# Fitting an antibody to a bacterial glyoxalase

The target was a bacterial glyoxalase, or possibly a single domain of one. The site combined helical surface with neighboring strands and loops, offering nonpolar patches, exposed backbone and charged side chains.

Target sequence: MTNRSAPPSSVIPVLRYPDIVAVAAWLKTAFGFRERLRIGGNHRIQMHASGGHLVLHQADIEPSRSVSIMIRTDRIDELFETAVSHGAVALQAPQTHMFGERQCTLQDPFGQVWNFTQTVEDVDPASWGGEAIEL

The binder was an antibody Fv, with heavy (HC) and light (LC) chains each numbered sequentially rather than by an antibody scheme.

Starting design: VH: QVQLQESGPGLVKPSETLSLTCTVSGFSVSDYNLHWVRQAPGKGLEWLGVIGYGGKTNYNTPFTSRLTISVDTSKNQFSLKLSSVTAADTAVYYCARDRDAALDHWGQGTLVTVSS VL: EIVLTQSPDFQSVTPKEKVTITCRASQSVDIFLHWYQQKPDQSPKLLIKHVSKLESGIPSRFSGSGSGTDFTLTINSLEAEDAATYYCQQMFKLPFTFGQGTKLEIK

Modelled complex:
């Protein structure tokens, strides 16, 4: 059964910010996300985020630095350049890791940390010290 | 309480390097984008550049060859160096904090005069 | 580079009057348009961020409106202490830019 009022993803991050309208506008421009649904005017905004979904929730609280959101992309270098051109803080520039992912870390102007990852090679975990349990 | 304060020489000779430091309190320089803005006497505000936590900088186009912005996290400071100055670089220099994509706190400003 | 053009450059105003200052961007800045007040010999002070959000401690006589390329700062009942230069700023796209300023004086 589907409910068009709810995001269909199984895992839906709920991110709290003081000004979710400004955040939604920034995420649309910098990361290419899109608004899905607004609830209570400025109380909650649902977003499409690279094939997944998230919820922005209005709260008088700063984003936690102990949590980041990892988003898959096919165009990490272009995404990074665009986000920085709109004022994102580059915590880590794009780099390719021995485990076959090219990754960057960005902080949005409102304090939330985002990781972006692009698969560049299928790598055997054993070749870089990973231990496969149940792939 | 969030505070920013500029310091450095008020007089710089032509062709030399202008060097300023912004000391901050009430927040960590590693948590925010940090900007330099200047204002020539009787003129408007001119954005110079920004530095992010990862050390990535972006400079306004006219300054790309002369401007260096750096951060010292151990001292909770960030700095500006502008090389090869001329009289056109005489201005009040401000440091400012970027929060929520807006410059929410500014230093008091420091006048730098470029003169023989 | 996004150019911000303010109107008027200068305005002499009577206390209690409504004052309107405009800022026009050469291309869309979405909602990332801010207003600053600078009194003589002082640093700029953020009044309004993101078009219309009033900063804490700023009197409610100040308001902002607009979107995209056309923005307005309004002072609904001017006080003598509002004599200052006002700047709009975009922080949508690098390099960030300011308008040329609008100076308000009291008659």
């Amino acid at each position: 059964m589907t409910n068009r009022s709810a995001p269909p993803s199984s895992v839906i991050p709920v991110l709290r910010y003081p000004d979710i309208v400004a955040v939604a506008a920034w995420l649309k421009t910098a990361f290419g996300f899109r608004e899905r649904l607004r609830i209570g005017g400025n109380h909650r905004i649902q977003m499409h985020a690279s094939g997944g979904h998230l919820v922005l929730h209005q709260a008088d609280i700063e984003p936690s630095r102990s949590v980041s959101i990892m988003i898959r992309t096919d165009r990490i270098d272009e995404l990074f350049e665009t986000a920085v051109s709109h004022g994102a803080v580059a915590l880590q520039a794009p780099q390719t890791h021995m485990f076959g992912e090219r990754q960057c870390t960005l902080q949005d102007p409102f304090g939330q940390v985002w990781n972006f990852t692009q698969t560049v090679e299928d790598v055997d975990p054993a070749s870089w010290g990973g231990e496969a349990i149940e792939l | 309480q969030v505070q920013l304060q500029e310091s450095g020489p008020g007089l710089v000779k032509p062709s030399e390097t202008l060097s300023l430091t912004c000391t901050v309190s009430g927040f960590s320089v590693s948590d925010y984008n940090l900007h330099w803005v200047r204002q020539a006497p009787g003129k408007g505000l001119e954005w110079l550049g920004v530095i992010g936590y990862g050390g990535k900088t972006n400079y306004n186009t006219p300054f790309t060859s002369r401007l260096t912005i750096s951060v010292d996290t151990s001292k909770n400071q960030f700095s500006l160096k502008l090389s090869s100055v001329t009289a056109a670089d005489t201005a009040v220099y401000y440091c400012a904090r970027d929060r929520d994509a807006a410059l929410d706190h500014w230093g008091q400003g420091t006048l730098v005069t470029v003169s023989s | 580079e996004i150019v911000l053009t303010q109107s008027p450059d200068f305005q002499s105003v009577t206390p209690k009057e409504k004052v309107t200052i405009t800022c026009r961007a050469s291309q869309s800045v979405d909602i990332f348009l801010h207003w600053y007040q600078q009194k003589p010999d002082q640093s700029p002070k953020l009044l309004i961020k993101h078009v219309s959000k009033l900063e804490s401690g700023i009197p409610s006589r100040f308001s902002g409106s607009g979107s995209g390329t056309d923005f307005t700062l309004t002072i609904n009942s001017l006080e003598a202490e509002d004599a200052a230069t006002y700047y709009c700023q975009q922080m949508f796209k690098l390099p960030f830019t300011f308008g040329q300023g609008t100076k308000l004086e009291i008659k």

All structures and binding outcomes here were predicted by computer, not measured. Each mutant was built from the working design, the best so far, and compared with it.

## The light chain and the helical surface

LC Phe92Asn replaced a CDR-L3 ring that lay against target Thr29 and His86, in a residue that also made a backbone hydrogen bond to His86. Predicted recognition of the target was poorer than in the working design. The mutant had no reliable pose, but a small polar amide probably could not cover the surface the ring had covered.

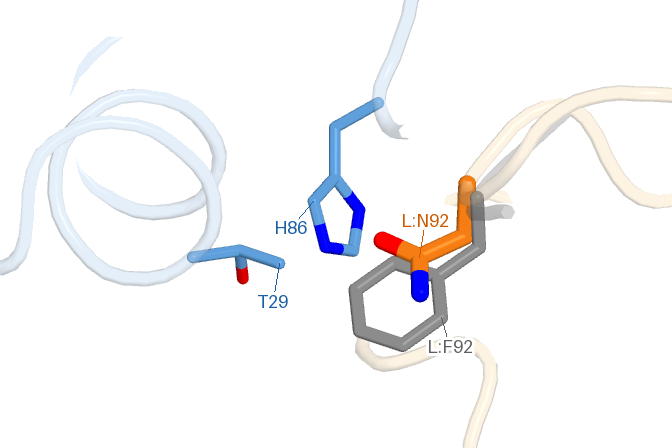
LC Phe92Asn beside target Thr29 and His86, with the old side chain gray, the new one orange and target residues blue. Dashes in these pictures mark polar contacts in a single prediction; only those that persist from model to model count as bonds in the text.

LC Ile31Val shortened a CDR-L1 side chain that rested on target Val21, Ala22 and Ala25. This mutant was predicted to bind less tightly than the working design. Its placement was uncertain, though the target's alanines project so little that isoleucine's extra carbon may have been needed to reach them.

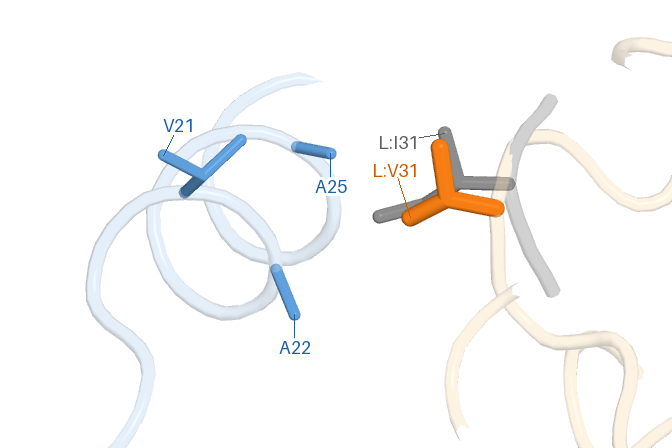
LC Ile31Val with target Val21, Ala22 and Ala25.

## Around the target's loops

HC Asp100Leu came with LC Lys53Leu. The CDR-H3 aspartate had leaned on target Phe110, and the CDR-L2 lysine had formed a salt bridge with target Asp19. With the working design as the baseline, the pair lowered predicted affinity. No dependable pose emerged. Leucine cannot form that salt bridge, a plausible cost, but neither substitution was tested alone.

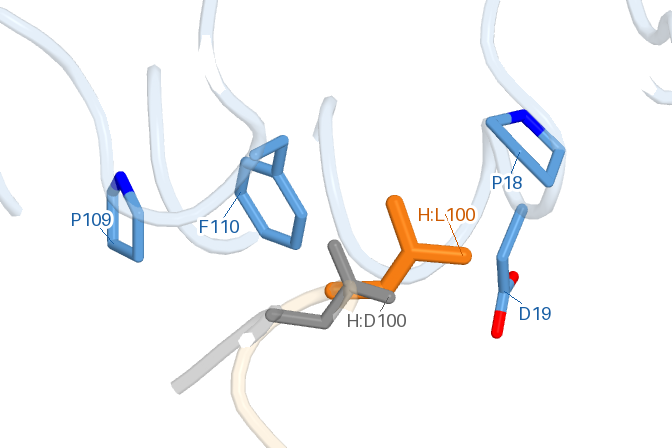
HC Asp100Leu with target Pro18, Asp19, Pro109 and Phe110.

HC Asn33Met changed a CDR-H1 residue that only grazed target Gly87 and Val89. The mutant was computed to bind more weakly than the working design. Its contacts could not be assigned, but the longer methionine may have been hard to accommodate, or the polar amide may have been missed.

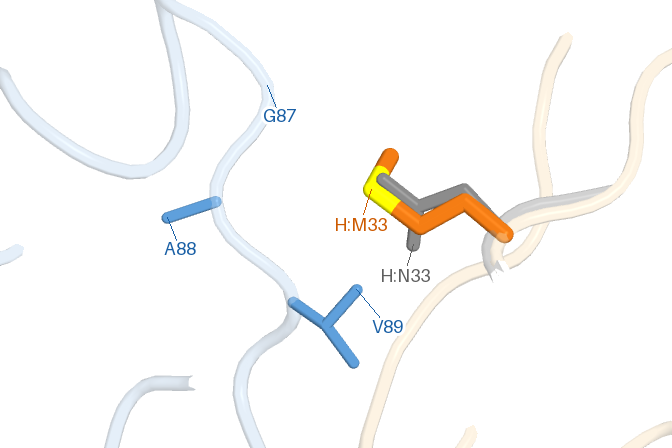
HC Asn33Met laid onto the earlier design's pose, near target Gly87, Ala88 and Val89.

HC Asp100Asn swapped the carboxylate beside target Phe110 for an amide. Set against the working design, its predicted binding was better, and the substitution was carried forward. Asparagine still rested on Phe110, so no new contact explained the gain. A neutral group of the same size may have been cheaper to shield from water beside an aromatic ring.

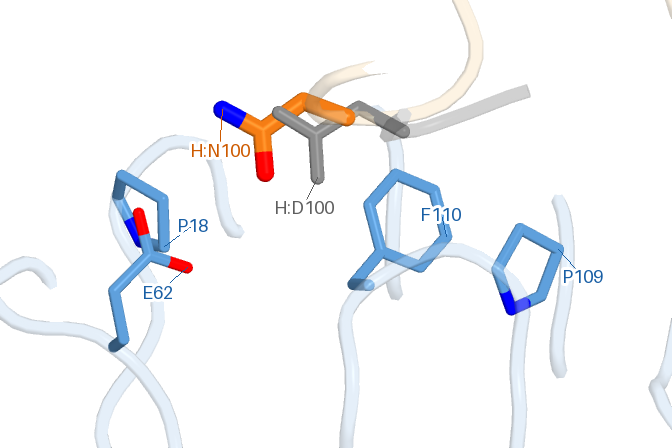
HC Asp100Asn with target Pro18, Glu62, Pro109 and Phe110.

## CDR-L3 and target His86

HC Tyr32His was paired with LC Lys93Leu. The tyrosine had brushed target Glu62, while the lysine had lain along target Ser85 and His86. Predicted affinity dropped far below that of the working design. The mutant could not be placed reliably. Branched leucine may have suited this polar patch less than flexible lysine, although the HC substitution could also have been responsible.

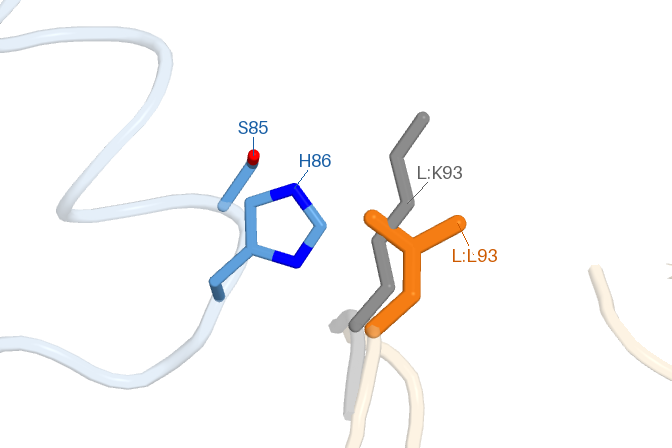
LC Lys93Leu with target Ser85 and His86.

HC Asn58Val and LC Phe92Gln altered an asparagine in faint contact with target Val84 and the ring covering target Thr29 and His86. Modelled recognition was poorer than in the working design.

HC Val58 found no lasting partner. LC Gln92 lay against His86 and made a backbone hydrogen bond to it, but no longer covered Thr29. Elsewhere, HC Tyr53 met target Leu91, HC Ala101 met target Pro109, and LC Asp30 formed a salt bridge with target Lys28. These additions apparently did not make up for losing the ring, the asparagine or both.

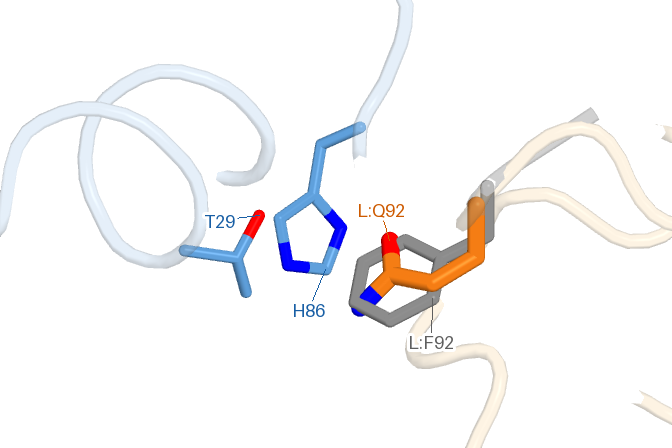
LC Phe92Gln with target Thr29 and His86.

HC Ala101Gly removed a methyl group from a residue touching target Phe110, while LC Phe92Leu replaced the ring on target Thr29 and His86. This mutant was predicted to bind far less tightly than the working design, and gave no trustworthy pose. Leucine lacks a flat aromatic face, and glycine may have loosened CDR-H3, but their effects could not be separated.

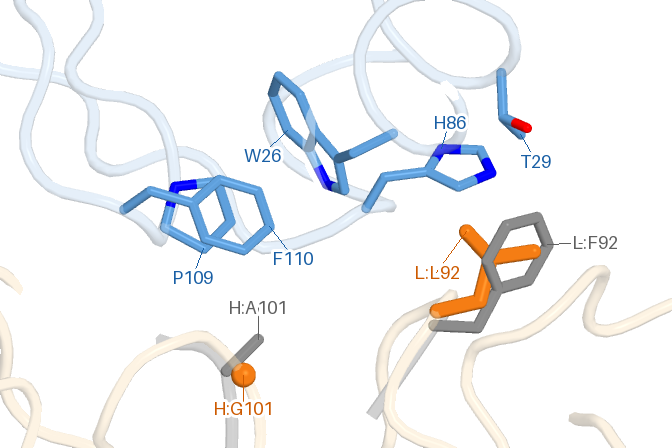
LC Phe92Leu and HC Ala101Gly with target Trp26, Thr29, His86, Pro109 and Phe110.

## CDR-L2, behind the contact surface

LC Val51Thr put a hydroxyl in place of a methyl at a position with no persistent target contact. Relative to the working design, it raised predicted affinity, and it was kept. Threonine made no steady contact either, and LC Leu94 stopped packing against target Ser85, so the contacts did not explain the result. An indirect effect on nearby LC His50 and Lys53 was one possibility.

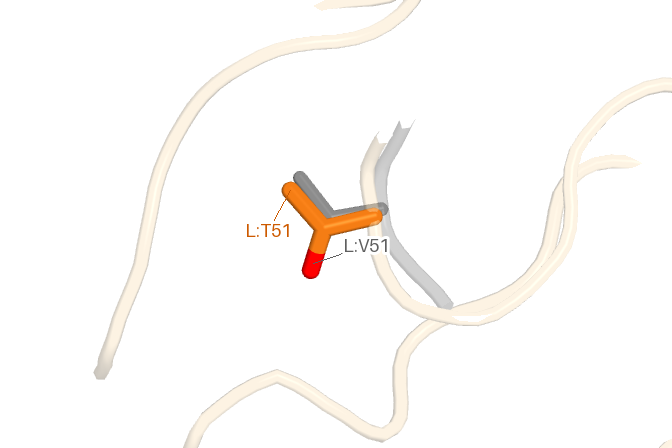
LC Val51Thr, with no target residue close enough to be drawn.

## The heavy-chain loops and neighboring CDR-L3

HC Gly52Glu and HC Asn100Tyr enlarged a glycine that skimmed target Val89 and the asparagine on target Phe110. The mutant was expected to bind much more weakly than the working design. Its pose was unresolved, though crowding seemed plausible, since both positions gained bulk close to the target.

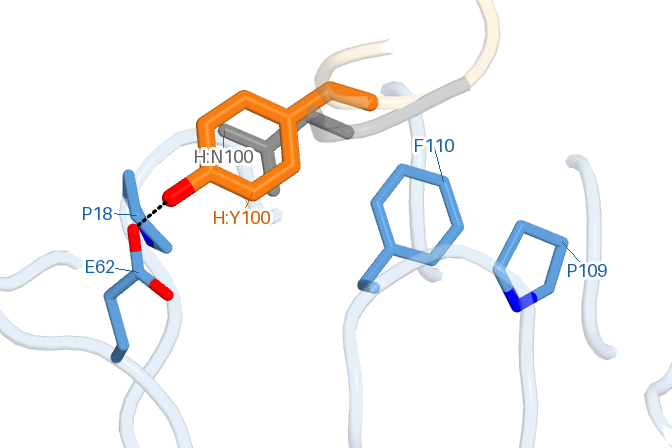
HC Asn100Tyr with target Pro18, Glu62, Pro109 and Phe110.

HC Asn33Asp and HC Asn100Ala replaced the asparagine lightly touching target Gly87 and Val89 and the one against target Phe110. Compared with the working design, computed binding was far worse. There was no reliable pose to inspect. A negative charge beside an uncharged patch could have been costly, as could the loss of the CDR-H3 amide.

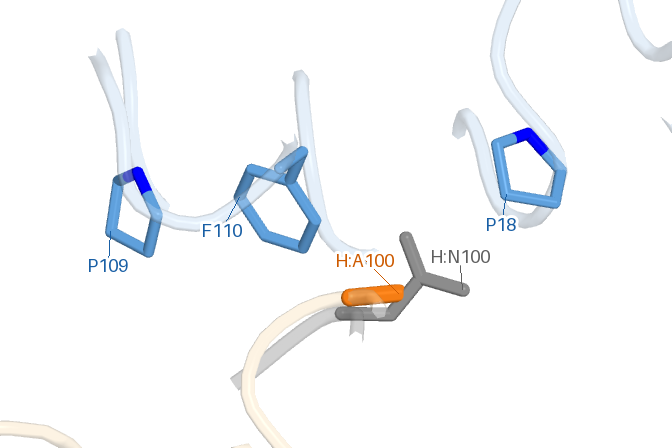
HC Asn100Ala with target Pro18, Pro109 and Phe110.

LC Lys93Tyr, made alone, exchanged the lysine along target Ser85 and His86 for an aromatic residue. Predicted affinity fell sharply from that of the working design, and the mutant could not be positioned with confidence. Together with the earlier mutant carrying leucine here, this suggested that lysine's charge or slender, flexible shape mattered, even without a salt bridge.

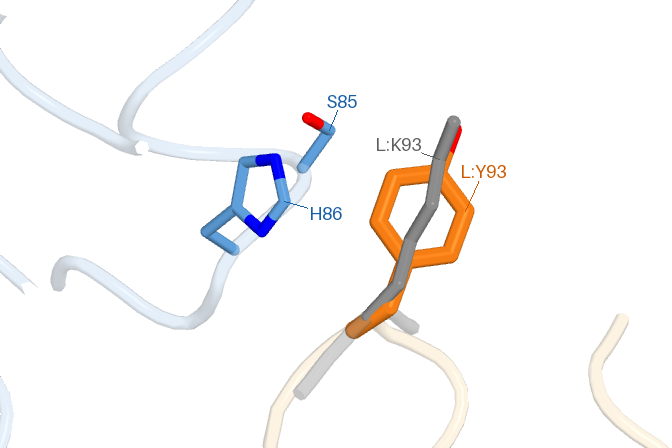
LC Lys93Tyr with target Ser85 and His86.

HC Asn100Ala by itself trimmed the side chain resting on target Phe110. Predicted recognition was poorer than in the working design. Alanine still touched Phe110, but HC Asp31 lost its backbone hydrogen bond to target Arg65. Neutrality alone therefore seemed insufficient, and asparagine's size or polarity probably helped. The larger loss in the earlier pair implied that HC Asn33Asp had added harm there.

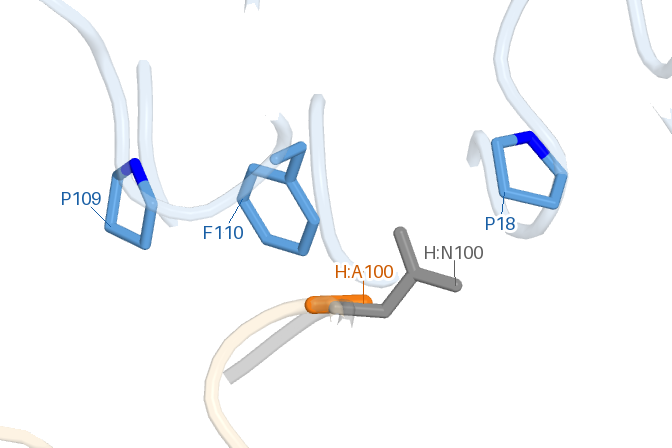
HC Asn100Ala beside target Pro18, Pro109 and Phe110.

HC Asn100Tyr, also alone, put a large ring in place of that same asparagine on target Phe110. It was modelled to bind less tightly than the working design.

Tyrosine reached target Pro18, Glu62 and Phe110 and hydrogen-bonded to Glu62, while LC Leu94 regained its packing against target Ser85. However, packing was lost between HC Tyr53 and target Arg65, HC Lys56 and target Val89, and HC Ala101 and target Phe110. The ring seemed to gain its contacts at the expense of the wider HC fit. The steeper drop when HC Gly52Glu accompanied it suggested an additional penalty from that glutamate.

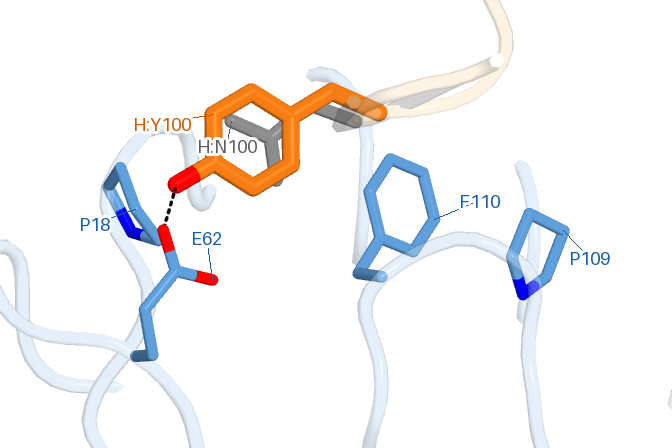
HC Asn100Tyr beside target Pro18, Glu62, Pro109 and Phe110.

## CDR-H2 and CDR-H3 near the target's strands

HC Gly54Glu and HC Asp98Gln changed residues that had no steady contact with the target. With the working design as the baseline, the pair greatly raised predicted affinity, and both were kept.

HC Glu54 only brushed target Leu91, while HC Gln98 hydrogen-bonded to the backbone of target Pro109. HC Asn33 gained a hydrogen bond to target Gln107. HC Tyr53 made a backbone hydrogen bond to Gln107 and also bonded to the backbone of target Gly111. In exchange, HC Asp31 lost its backbone bond to target Arg65, HC Lys56 came off target Val89, and HC Asn100 left target Phe110.

Glutamine can donate a hydrogen bond to a backbone carbonyl, which charged aspartate cannot, and replacing glycine may have steadied CDR-H2. Either change, or both, could have reseated the heavy chain.

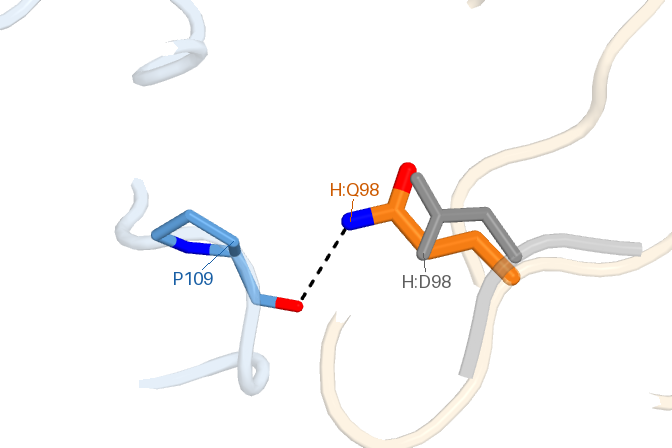
HC Asp98Gln with target Pro109.

## The whole interface

That mutant was the best design overall, carrying HC Gly54Glu, Asp98Gln and Asp100Asn together with LC Val51Thr. It was predicted to bind far better than the starting design, and its interface was modelled with confidence.

Final design: VH: QVQLQESGPGLVKPSETLSLTCTVSGFSVSDYNLHWVRQAPGKGLEWLGVIGYEGKTNYNTPFTSRLTISVDTSKNQFSLKLSSVTAADTAVYYCARQRNAALDHWGQGTLVTVSS VL: EIVLTQSPDFQSVTPKEKVTITCRASQSVDIFLHWYQQKPDQSPKLLIKHTSKLESGIPSRFSGSGSGTDFTLTINSLEAEDAATYYCQQMFKLPFTFGQGTKLEIK

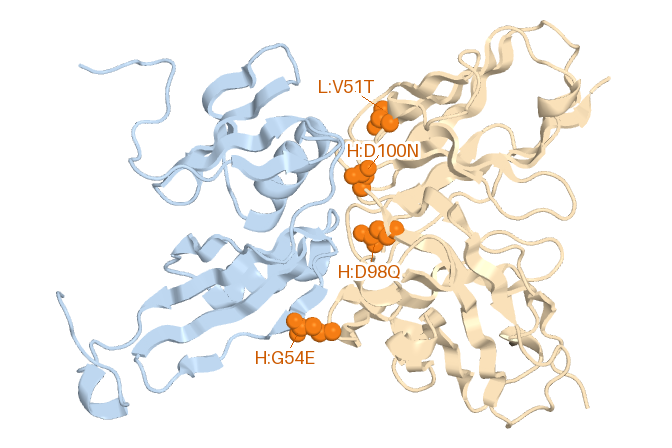
The final complex, with the target pale blue, the binder pale orange and side chains that differ from the start shown as orange spheres.

On the light chain, the predictions favored close nonpolar packing against the target's helices: an aromatic ring at LC 92 for Thr29 and His86, and isoleucine at LC 31 for Ala22 and Ala25. They also favored a flexible lysine at LC 93 along target Ser85 and His86. LC Phe32 added packing against target Trp26.

On the heavy chain, they favored a design rich in neutral amides. HC Asn33, Asn58 and Gln98 hydrogen-bonded to target Gln107 and the backbones of Ala88 and Pro109, respectively, while HC Asn100 rested on target Pro18. Small HC Ala101 fitted against target Pro109 and Phe110. HC Tyr53, never varied, spread across target Arg65, Leu91, Gln107, Gly111 and Val113. Complementary charges completed the modelled interface, pairing HC Asp31 with target Arg65, HC Arg99 with target Asp60 and Glu62, and LC Lys53 with target Asp19.

The predictions argued against shrinking LC Ile31 or Phe92, putting tyrosine at LC 93, or making HC 100 much smaller or larger. Acidic residues at HC 33 and 52 also looked unfavorable, though only in paired substitutions. Overall, they favored preserving the light chain's packing while offering this target's loops and strands modestly sized, neutral hydrogen-bonding partners.